# Nanobody design against a DUF488 family protein

The target is a DUF488 family protein from the Terrabacteria group.

Target sequence: MPNRPFVPSARRKRAYRGTRARIADNIRLKRIYDPPSEDDGYRVLSTRYWPRGVPKSAVDDYTTKTAPSRALLREFKHEGLAWEDYVPLYLDEMQSEEAKSAIKRLAERAKSGSMTLMCICEDARRCHRSLLKNLIIEAAR

Starting nanobody, numbered sequentially along the chain: EVQLVESGGGLVQAGESLRLSCAASGSTSRIIYMGWYRQPPGKQREGVAAIVSLPNTLYAESVKGRFAISKANAKNTVYLQMNSLRPEDTAVYYCKVFQGGDSYWGQGTQVTVSS

Predicted starting complex, target first:
Amino acid sequence: MPNRPFVPSARRKRAYRGTRARIADNIRLKRIYDPPSEDDGYRVLSTRYWPRGVPKSAVDDYTTKTAPSRALLREFKHEGLAWEDYVPLYLDEMQSEEAKSAIKRLAERAKSGSMTLMCICEDARRCHRSLLKNLIIEAAR
Amino acid sequence: EVQLVESGGGLVQAGESLRLSCAASGSTSRIIYMGWYRQPPGKQREGVAAIVSLPNTLYAESVKGRFAISKANAKNTVYLQMNSLRPEDTAVYYCKVFQGGDSYWGQGTQVTVSS
Repeated sequence: MPNRPFVPSARRKRAYRGTRARIADNIRLKRIYDPPSEDDGYRVLSTRYWPRGVPKSAVDDYTTKTAPSRALLREFKHEGLAWEDYVPLYLDEMQSEEAKSAIKRLAERAKSGSMTLMCICEDARRCHRSLLKNLIIEAAR
Repeated sequence: EVQLVESGGGLVQAGESLRLSCAASGSTSRIIYMGWYRQPPGKQREGVAAIVSLPNTLYAESVKGRFAISKANAKNTVYLQMNSLRPEDTAVYYCKVFQGGDSYWGQGTQVTVSS
């Protein structure tokens, strides 16, 4: 709004009250193997291991610091750990300073545009991607 | 820091119900995870039920259909409704919360179910 005094424009708290909802709309979840889209924005791969057949050019950012540990991934994928037990364990791992630093970095990126969080898992609802999205949204506040 | 206060435990007969409460205070951060755990006598702590942001409720198989977790809006309080209680539900019940990048635990409330 050009020429407005800084006081009568939309209240700063009202703009920030909508910021969290807007950031949530900016963060998408995809599989790394899904076709790229211009709507993807900043493409972030968060996996313990680099997935087979994926060129480096497929992503803008790769980090293991927000992926589950090797042990936790093995328990969940191969040893029958239930999703309801996995969730709090993954969140506990995200308490590390390395994970917190990575989440803050991703939160700053999410404030400036669209972002897509990627993993190899088919069901995003039962994947660390869905939890990581929440962590990023909260860190962006 | 976040402080968690559990309440609602007690002694009941098998088949009866209890409602546990966990109130979180000391922070304005939104809670990503709020869950209940229990530690039966002589056993390890185990998960019971949880609410996760982008709302999903999660239940251990042993309590599905008998327990219900819910959250009071604006109070940062989660409830565990425990119906059809059995002696094996006897445990200290703990609340766990993840918010602001960290996990917090309550001090526990005892639930005892006599046969």

All structures and binding outcomes here are computed by a model, and none is measured.

## Trial 1: S53G+S103D

The binder's Ser53, in CDR2, grazes target Asn134, while Ser103, in CDR3, hydrogen-bonds to target Asp92 and makes a backbone hydrogen bond to Gln95. What does S53G+S103D do?

Predicted binding is far weaker, so the starting design remains the parent sequence, on which the next mutations are made. No reliable complex emerges. Asp103 may repel target Asp92, but neither mutation is tested alone.

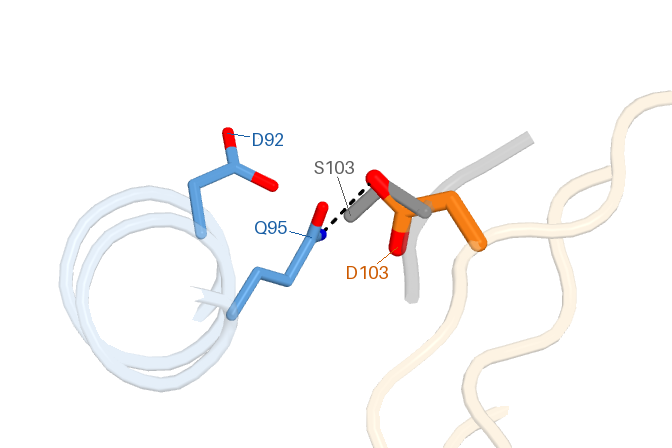
S103D is shown with the old side chain in gray, the new one in orange and target Asp92 and Gln95 in blue. Here and below, any dashes link polar atoms that lie close in one sampled model; the discussion ignores those that don't recur across predictions.

## Trial 2: R30I

Arg30, in the binder's CDR1, rests against target Arg20 and Glu138, with its positive charge near those of Arg20 and Arg141. How does R30I fare?

It is predicted to be beneficial and joins the parent sequence. Ile30 still touches target Arg20 and Glu138, so a neutral side chain probably preserves the packing while relieving charge repulsion.

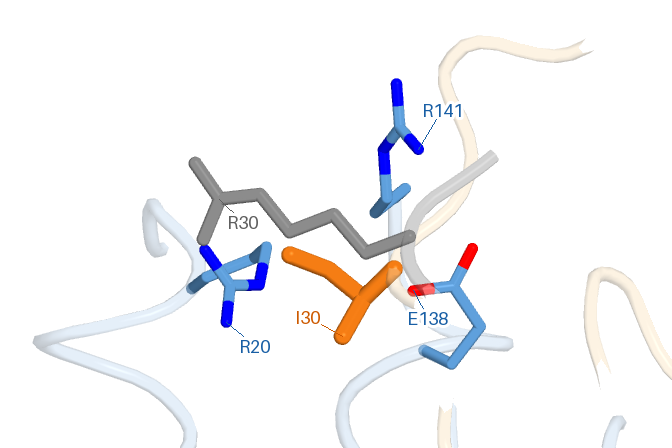
R30I is shown with target Arg20, Glu138 and Arg141.

## Trial 3: Y33E

The binder's Tyr33, in CDR1, covers target Val87, Pro88 and Leu91. What happens with Y33E?

The variant ranks far worse and is dropped. Glu33 reaches only Leu91, and binder Ser103 loses its hydrogen bond to target Asp92. New contacts, including a salt bridge from binder Lys64 to target Glu84, do not compensate. A carboxylate is probably a poor substitute for an aromatic ring on this hydrophobic patch.

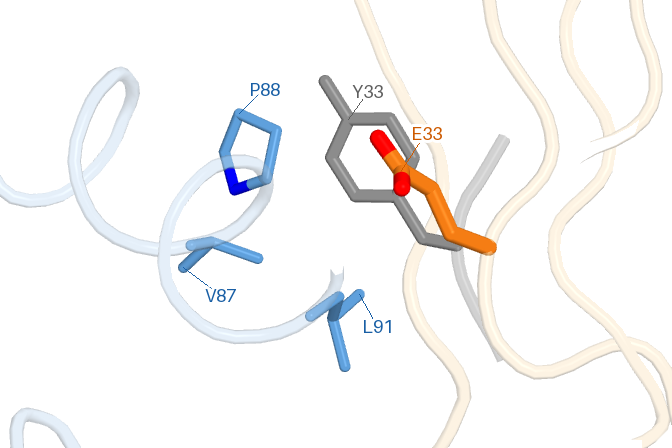
Y33E is shown with target Val87, Pro88 and Leu91.

## Trial 4: G101F

Gly101, in the binder's CDR3, only brushes target Gln95 and Lys100. What comes of adding a ring with G101F?

Predicted affinity is much lower, and the parent sequence stands. Phe101 meets target Lys100, Ile103, Lys104 and Ala139, but binder Asp102 loses its salt bridge to Lys100. Binder Phe98 trades target Leu135 for Pro88 and Asp92, and binder Ile32 leaves Leu91. Accommodating the ring here seems to cost more than it gains.

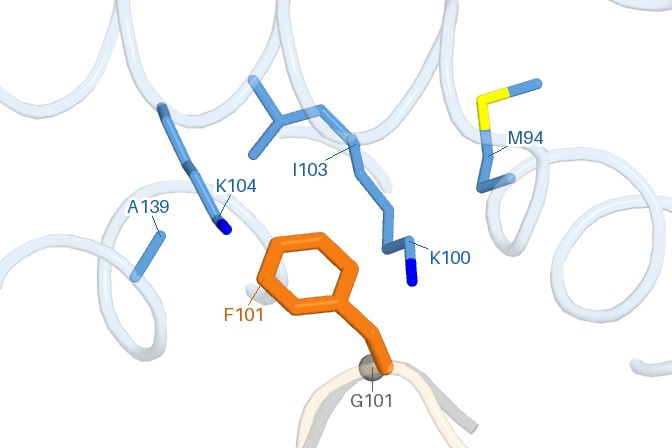
G101F is shown with target Met94, Lys100, Ile103, Lys104 and Ala139.

## Trial 5: L54D+G101F

The binder's Leu54, in CDR2, lies against target Asn134, while Gly101 skims Gln95 and Lys100. How does L54D+G101F compare with the parent sequence?

It is inferior by the score and is set aside. Asp54 has no stable contact, and Phe101 touches target Lys100, Ile103 and Ala139. Binder Phe98, Asp102 and Ser103 lose their links to target Leu135, Lys100 and Asp92, respectively, which again suggests a disturbed CDR3.

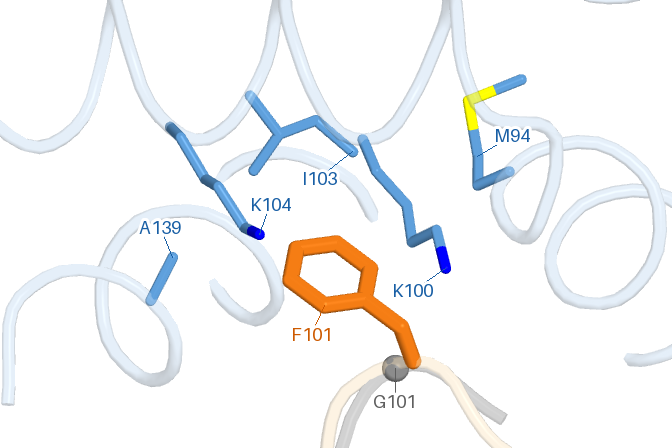
G101F appears beside target Met94, Lys100, Ile103, Lys104 and Ala139.

## Trial 6: T28V+G101Q

Thr28, in the binder's CDR1, makes a backbone hydrogen bond to target Arg141, whereas Gly101 has little contact. What is the effect of T28V+G101Q?

The pair is predicted to be deleterious and is not kept. Val28 has no lasting contact. Gln101 hydrogen-bonds to the backbone of target Met94 and presses against Met94, Lys100 and Ile103. Binder Phe98 again leaves target Leu135, and Ser103 loses its bond to Asp92. These losses may matter, though the mutations' separate effects are unknown.

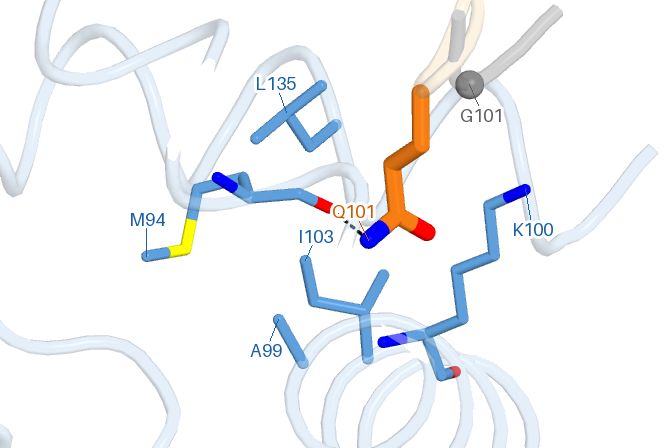
G101Q is shown with target Met94, Ala99, Lys100, Ile103 and Leu135.

## Trial 7: G101F+D102K

Next to the lightly engaged Gly101, the binder's Asp102 forms a salt bridge with target Lys100. Where does G101F+D102K rank?

It ranks better, and both mutations enter the parent sequence. Phe101 nestles against target Lys100, Ile103, Leu135, Glu138 and Ala139. Binder Phe98 keeps Leu135 and gains Gln95, and binder Leu54 gains Ser130.

Since G101F alone ranks far worse, D102K makes the difference when Phe101 is present. Lys102 hardly reaches target Gln95, so its effect may be indirect, letting the ring settle without displacing Phe98. D102K alone is untested.

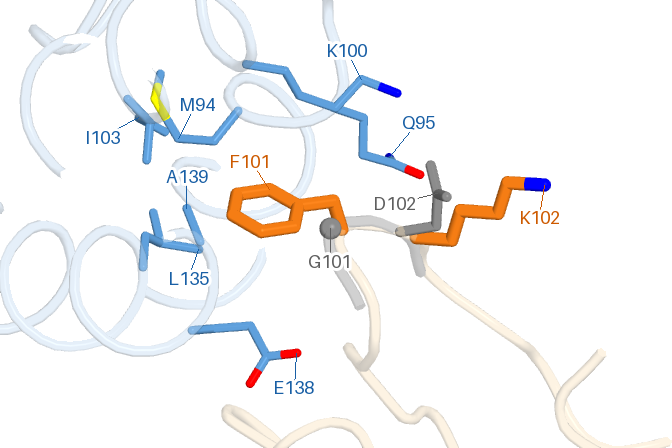
G101F+D102K is shown with target Met94, Gln95, Lys100, Ile103, Leu135, Glu138 and Ala139.

## Trial 8: Y33L+F98Y

The binder's Tyr33 sits on target Val87, Pro88 and Leu91, and its CDR3 residue Phe98 on Leu91, Gln95 and Leu135. What follows from Y33L+F98Y?

Predicted binding is much weaker, and the pair is discarded. The binder cannot be placed with confidence. Leucine may cover too little surface, or the added hydroxyl may fit poorly among the target's leucines, but this trial cannot tell which.

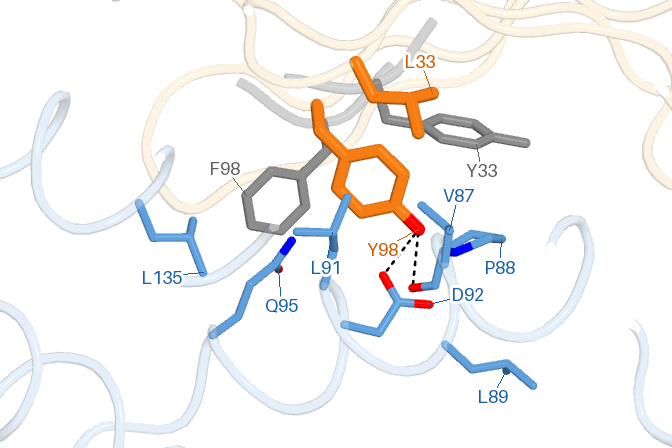
Y33L+F98Y is shown with target Val87, Pro88, Leu89, Leu91, Asp92, Gln95 and Leu135.

## Trial 9: S53R

In the current parent sequence, binder Ser53 hydrogen-bonds to target Asn134. What does S53R bring?

The mutation is predicted to be strongly deleterious and is left out. There is no dependable structure to explain why, though arginine may be too bulky for the space serine occupies.

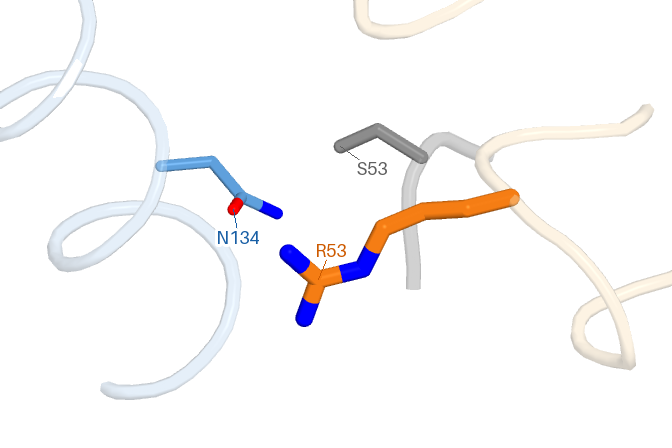
S53R, overlaid on the parent sequence's pose, is shown with target Asn134.

## Trial 10: S103K

Binder Ser103 still hydrogen-bonds to target Asp92 and Gln95. What if S103K puts a positive charge near that aspartate?

The variant is far inferior by the score, so Ser103 stays. Its binding mode is uncertain. Despite the opposite charges, lysine is probably too long to reproduce serine's close hydrogen bond.

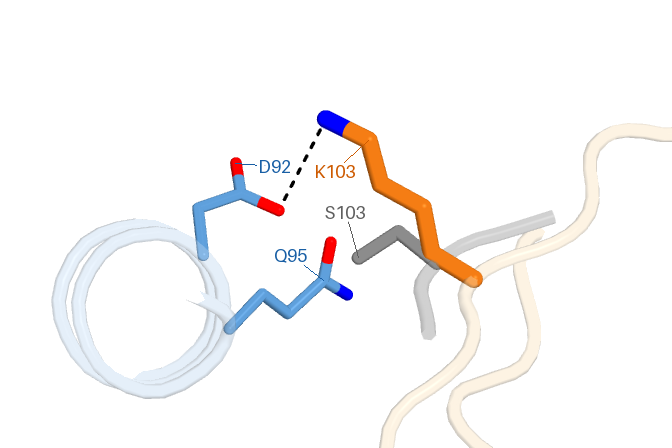
S103K is shown with target Asp92 and Gln95.

## Trial 11: Y59F

Tyr59, in the binder's CDR2, makes only glancing contact with target Glu84. Does removing its hydroxyl with Y59F matter?

The mutation is predicted to be neutral and is not adopted. Phe59 is equally marginal, suggesting that the hydroxyl contributes little. Binder Leu54 loses contact with target Ser130 at no evident cost.

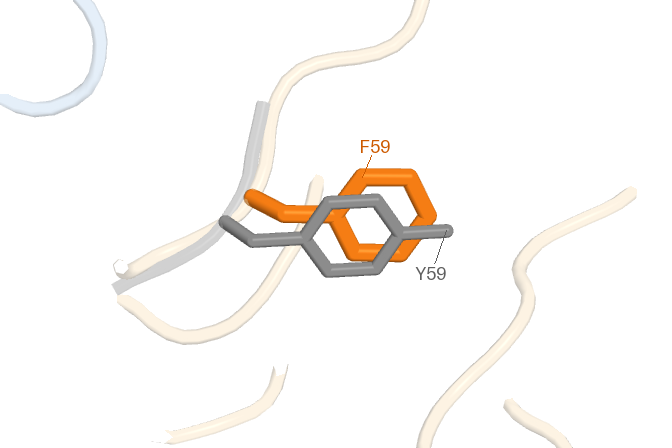
Y59F is shown with no target residue near enough to draw.

## Trial 12: S103R

Arginine offers hydrogen-bond donors as well as charge. How does S103R perform where binder Ser103 bonds to target Asp92 and Gln95?

Predicted affinity is far lower, leaving the parent sequence unchanged. No trustworthy complex results. As with lysine, the likely difficulty is fitting a long side chain into a site suited to serine.

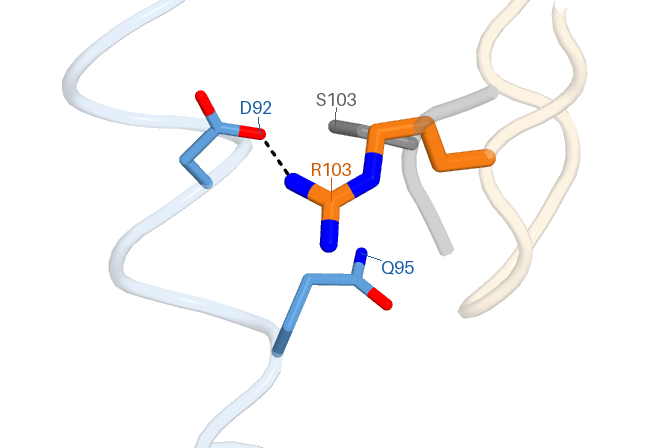
S103R is shown with target Asp92 and Gln95.

## Trial 13: N56S

Asn56, in the binder's CDR2, just reaches target Arg125. What does shortening it with N56S do?

Predicted binding is stronger, and N56S becomes part of the parent sequence. Ser56 has no persistent contact with the target, so the contacts do not explain the gain.

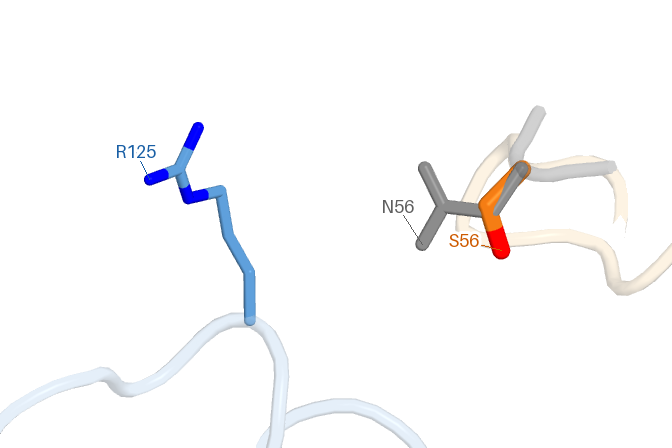
N56S is shown with target Arg125.

## Trial 14: T28D+Y59E

Binder Thr28 now has no stable target contact, and Tyr59 still only grazes target Glu84. How do the negative charges of T28D+Y59E affect the design?

It ranks about the same, and the parent sequence is retained. Asp28 stays clear of the target and Glu59 scarcely meets Glu84, so both positions seem peripheral.

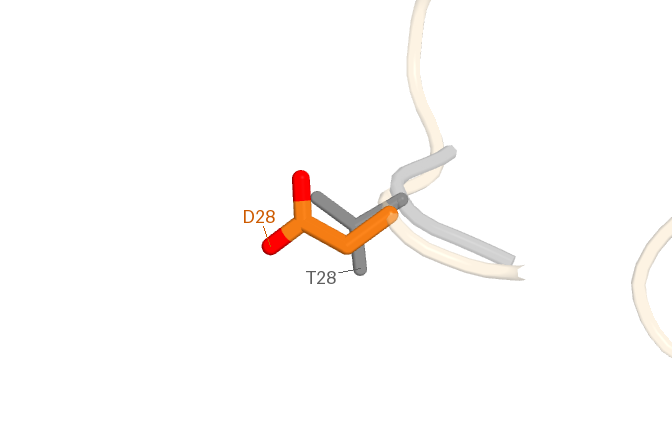
T28D is shown with no target residue near enough to draw.

## Trial 15: S103G

Binder Ser103 has a hydrogen bond to target Asp92 and a backbone one to Gln95. What happens when S103G removes the side chain?

The variant ranks much worse and is rejected. It has no convincing bound arrangement. Small size alone is evidently insufficient: glycine lacks the hydroxyl and may also loosen the loop.

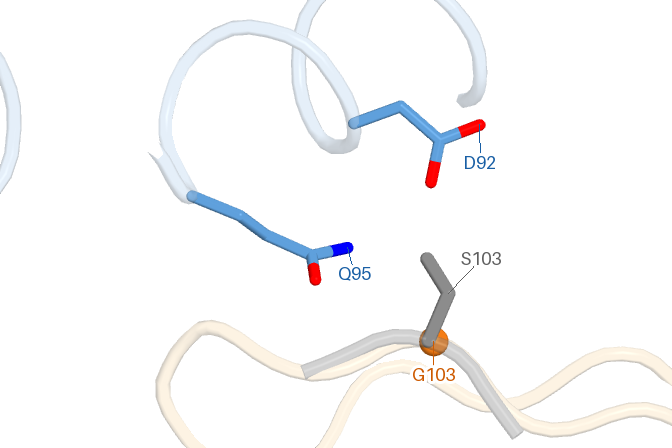
S103G is shown with target Asp92 and Gln95.

## R30I+N56S+G101F+D102K

The best design carries these four mutations and is far superior to the starting design by the score. Its interface is predicted with confidence.

Final sequence: EVQLVESGGGLVQAGESLRLSCAASGSTSIIIYMGWYRQPPGKQREGVAAIVSLPSTLYAESVKGRFAISKANAKNTVYLQMNSLRPEDTAVYYCKVFQGFKSYWGQGTQVTVSS

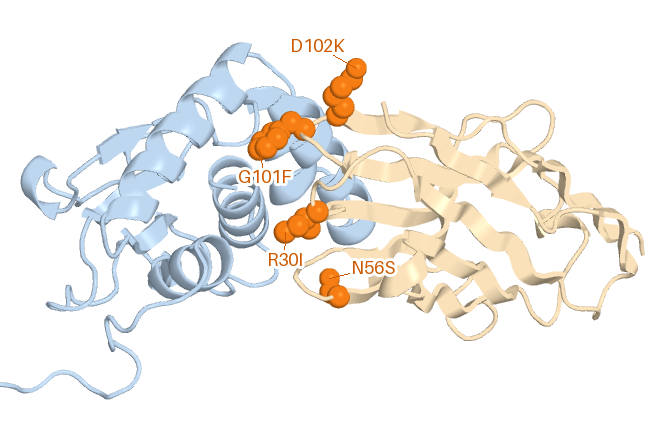
The final complex shows the target in pale blue, the binder in pale orange and the side chains changed from the start as orange spheres.

## What this target wants from a binder

The predictions favor hydrophobic and aromatic side chains across the target's helices. Binder Tyr33 covers target Val87, Pro88 and Leu91, while binder Ile32 and Phe98 span Leu91 and Leu135. The binder's Val52, Leu54 and Leu58 extend this packing. Binder Phe101 reaches target Ile103 and Ala139, but is favored only alongside Lys102 in these trials.

Small polar residues are favored at several binder positions: Ser103 for target Asp92 and Gln95, Ser53 for target Asn134, and Ser56 for reasons that remain unclear. Binder Lys96, never varied, adds a salt bridge to Asp92. Near the target's arginines, neutral isoleucine is preferred to arginine at binder position 30, while positions 28 and 59 appear tolerant.

The predictions argue against an acid at binder position 33, a long basic side chain at 53, the Y33L+F98Y pair, replacing Ser103, and CDR3 mutations that pull Phe98 away from target Leu135.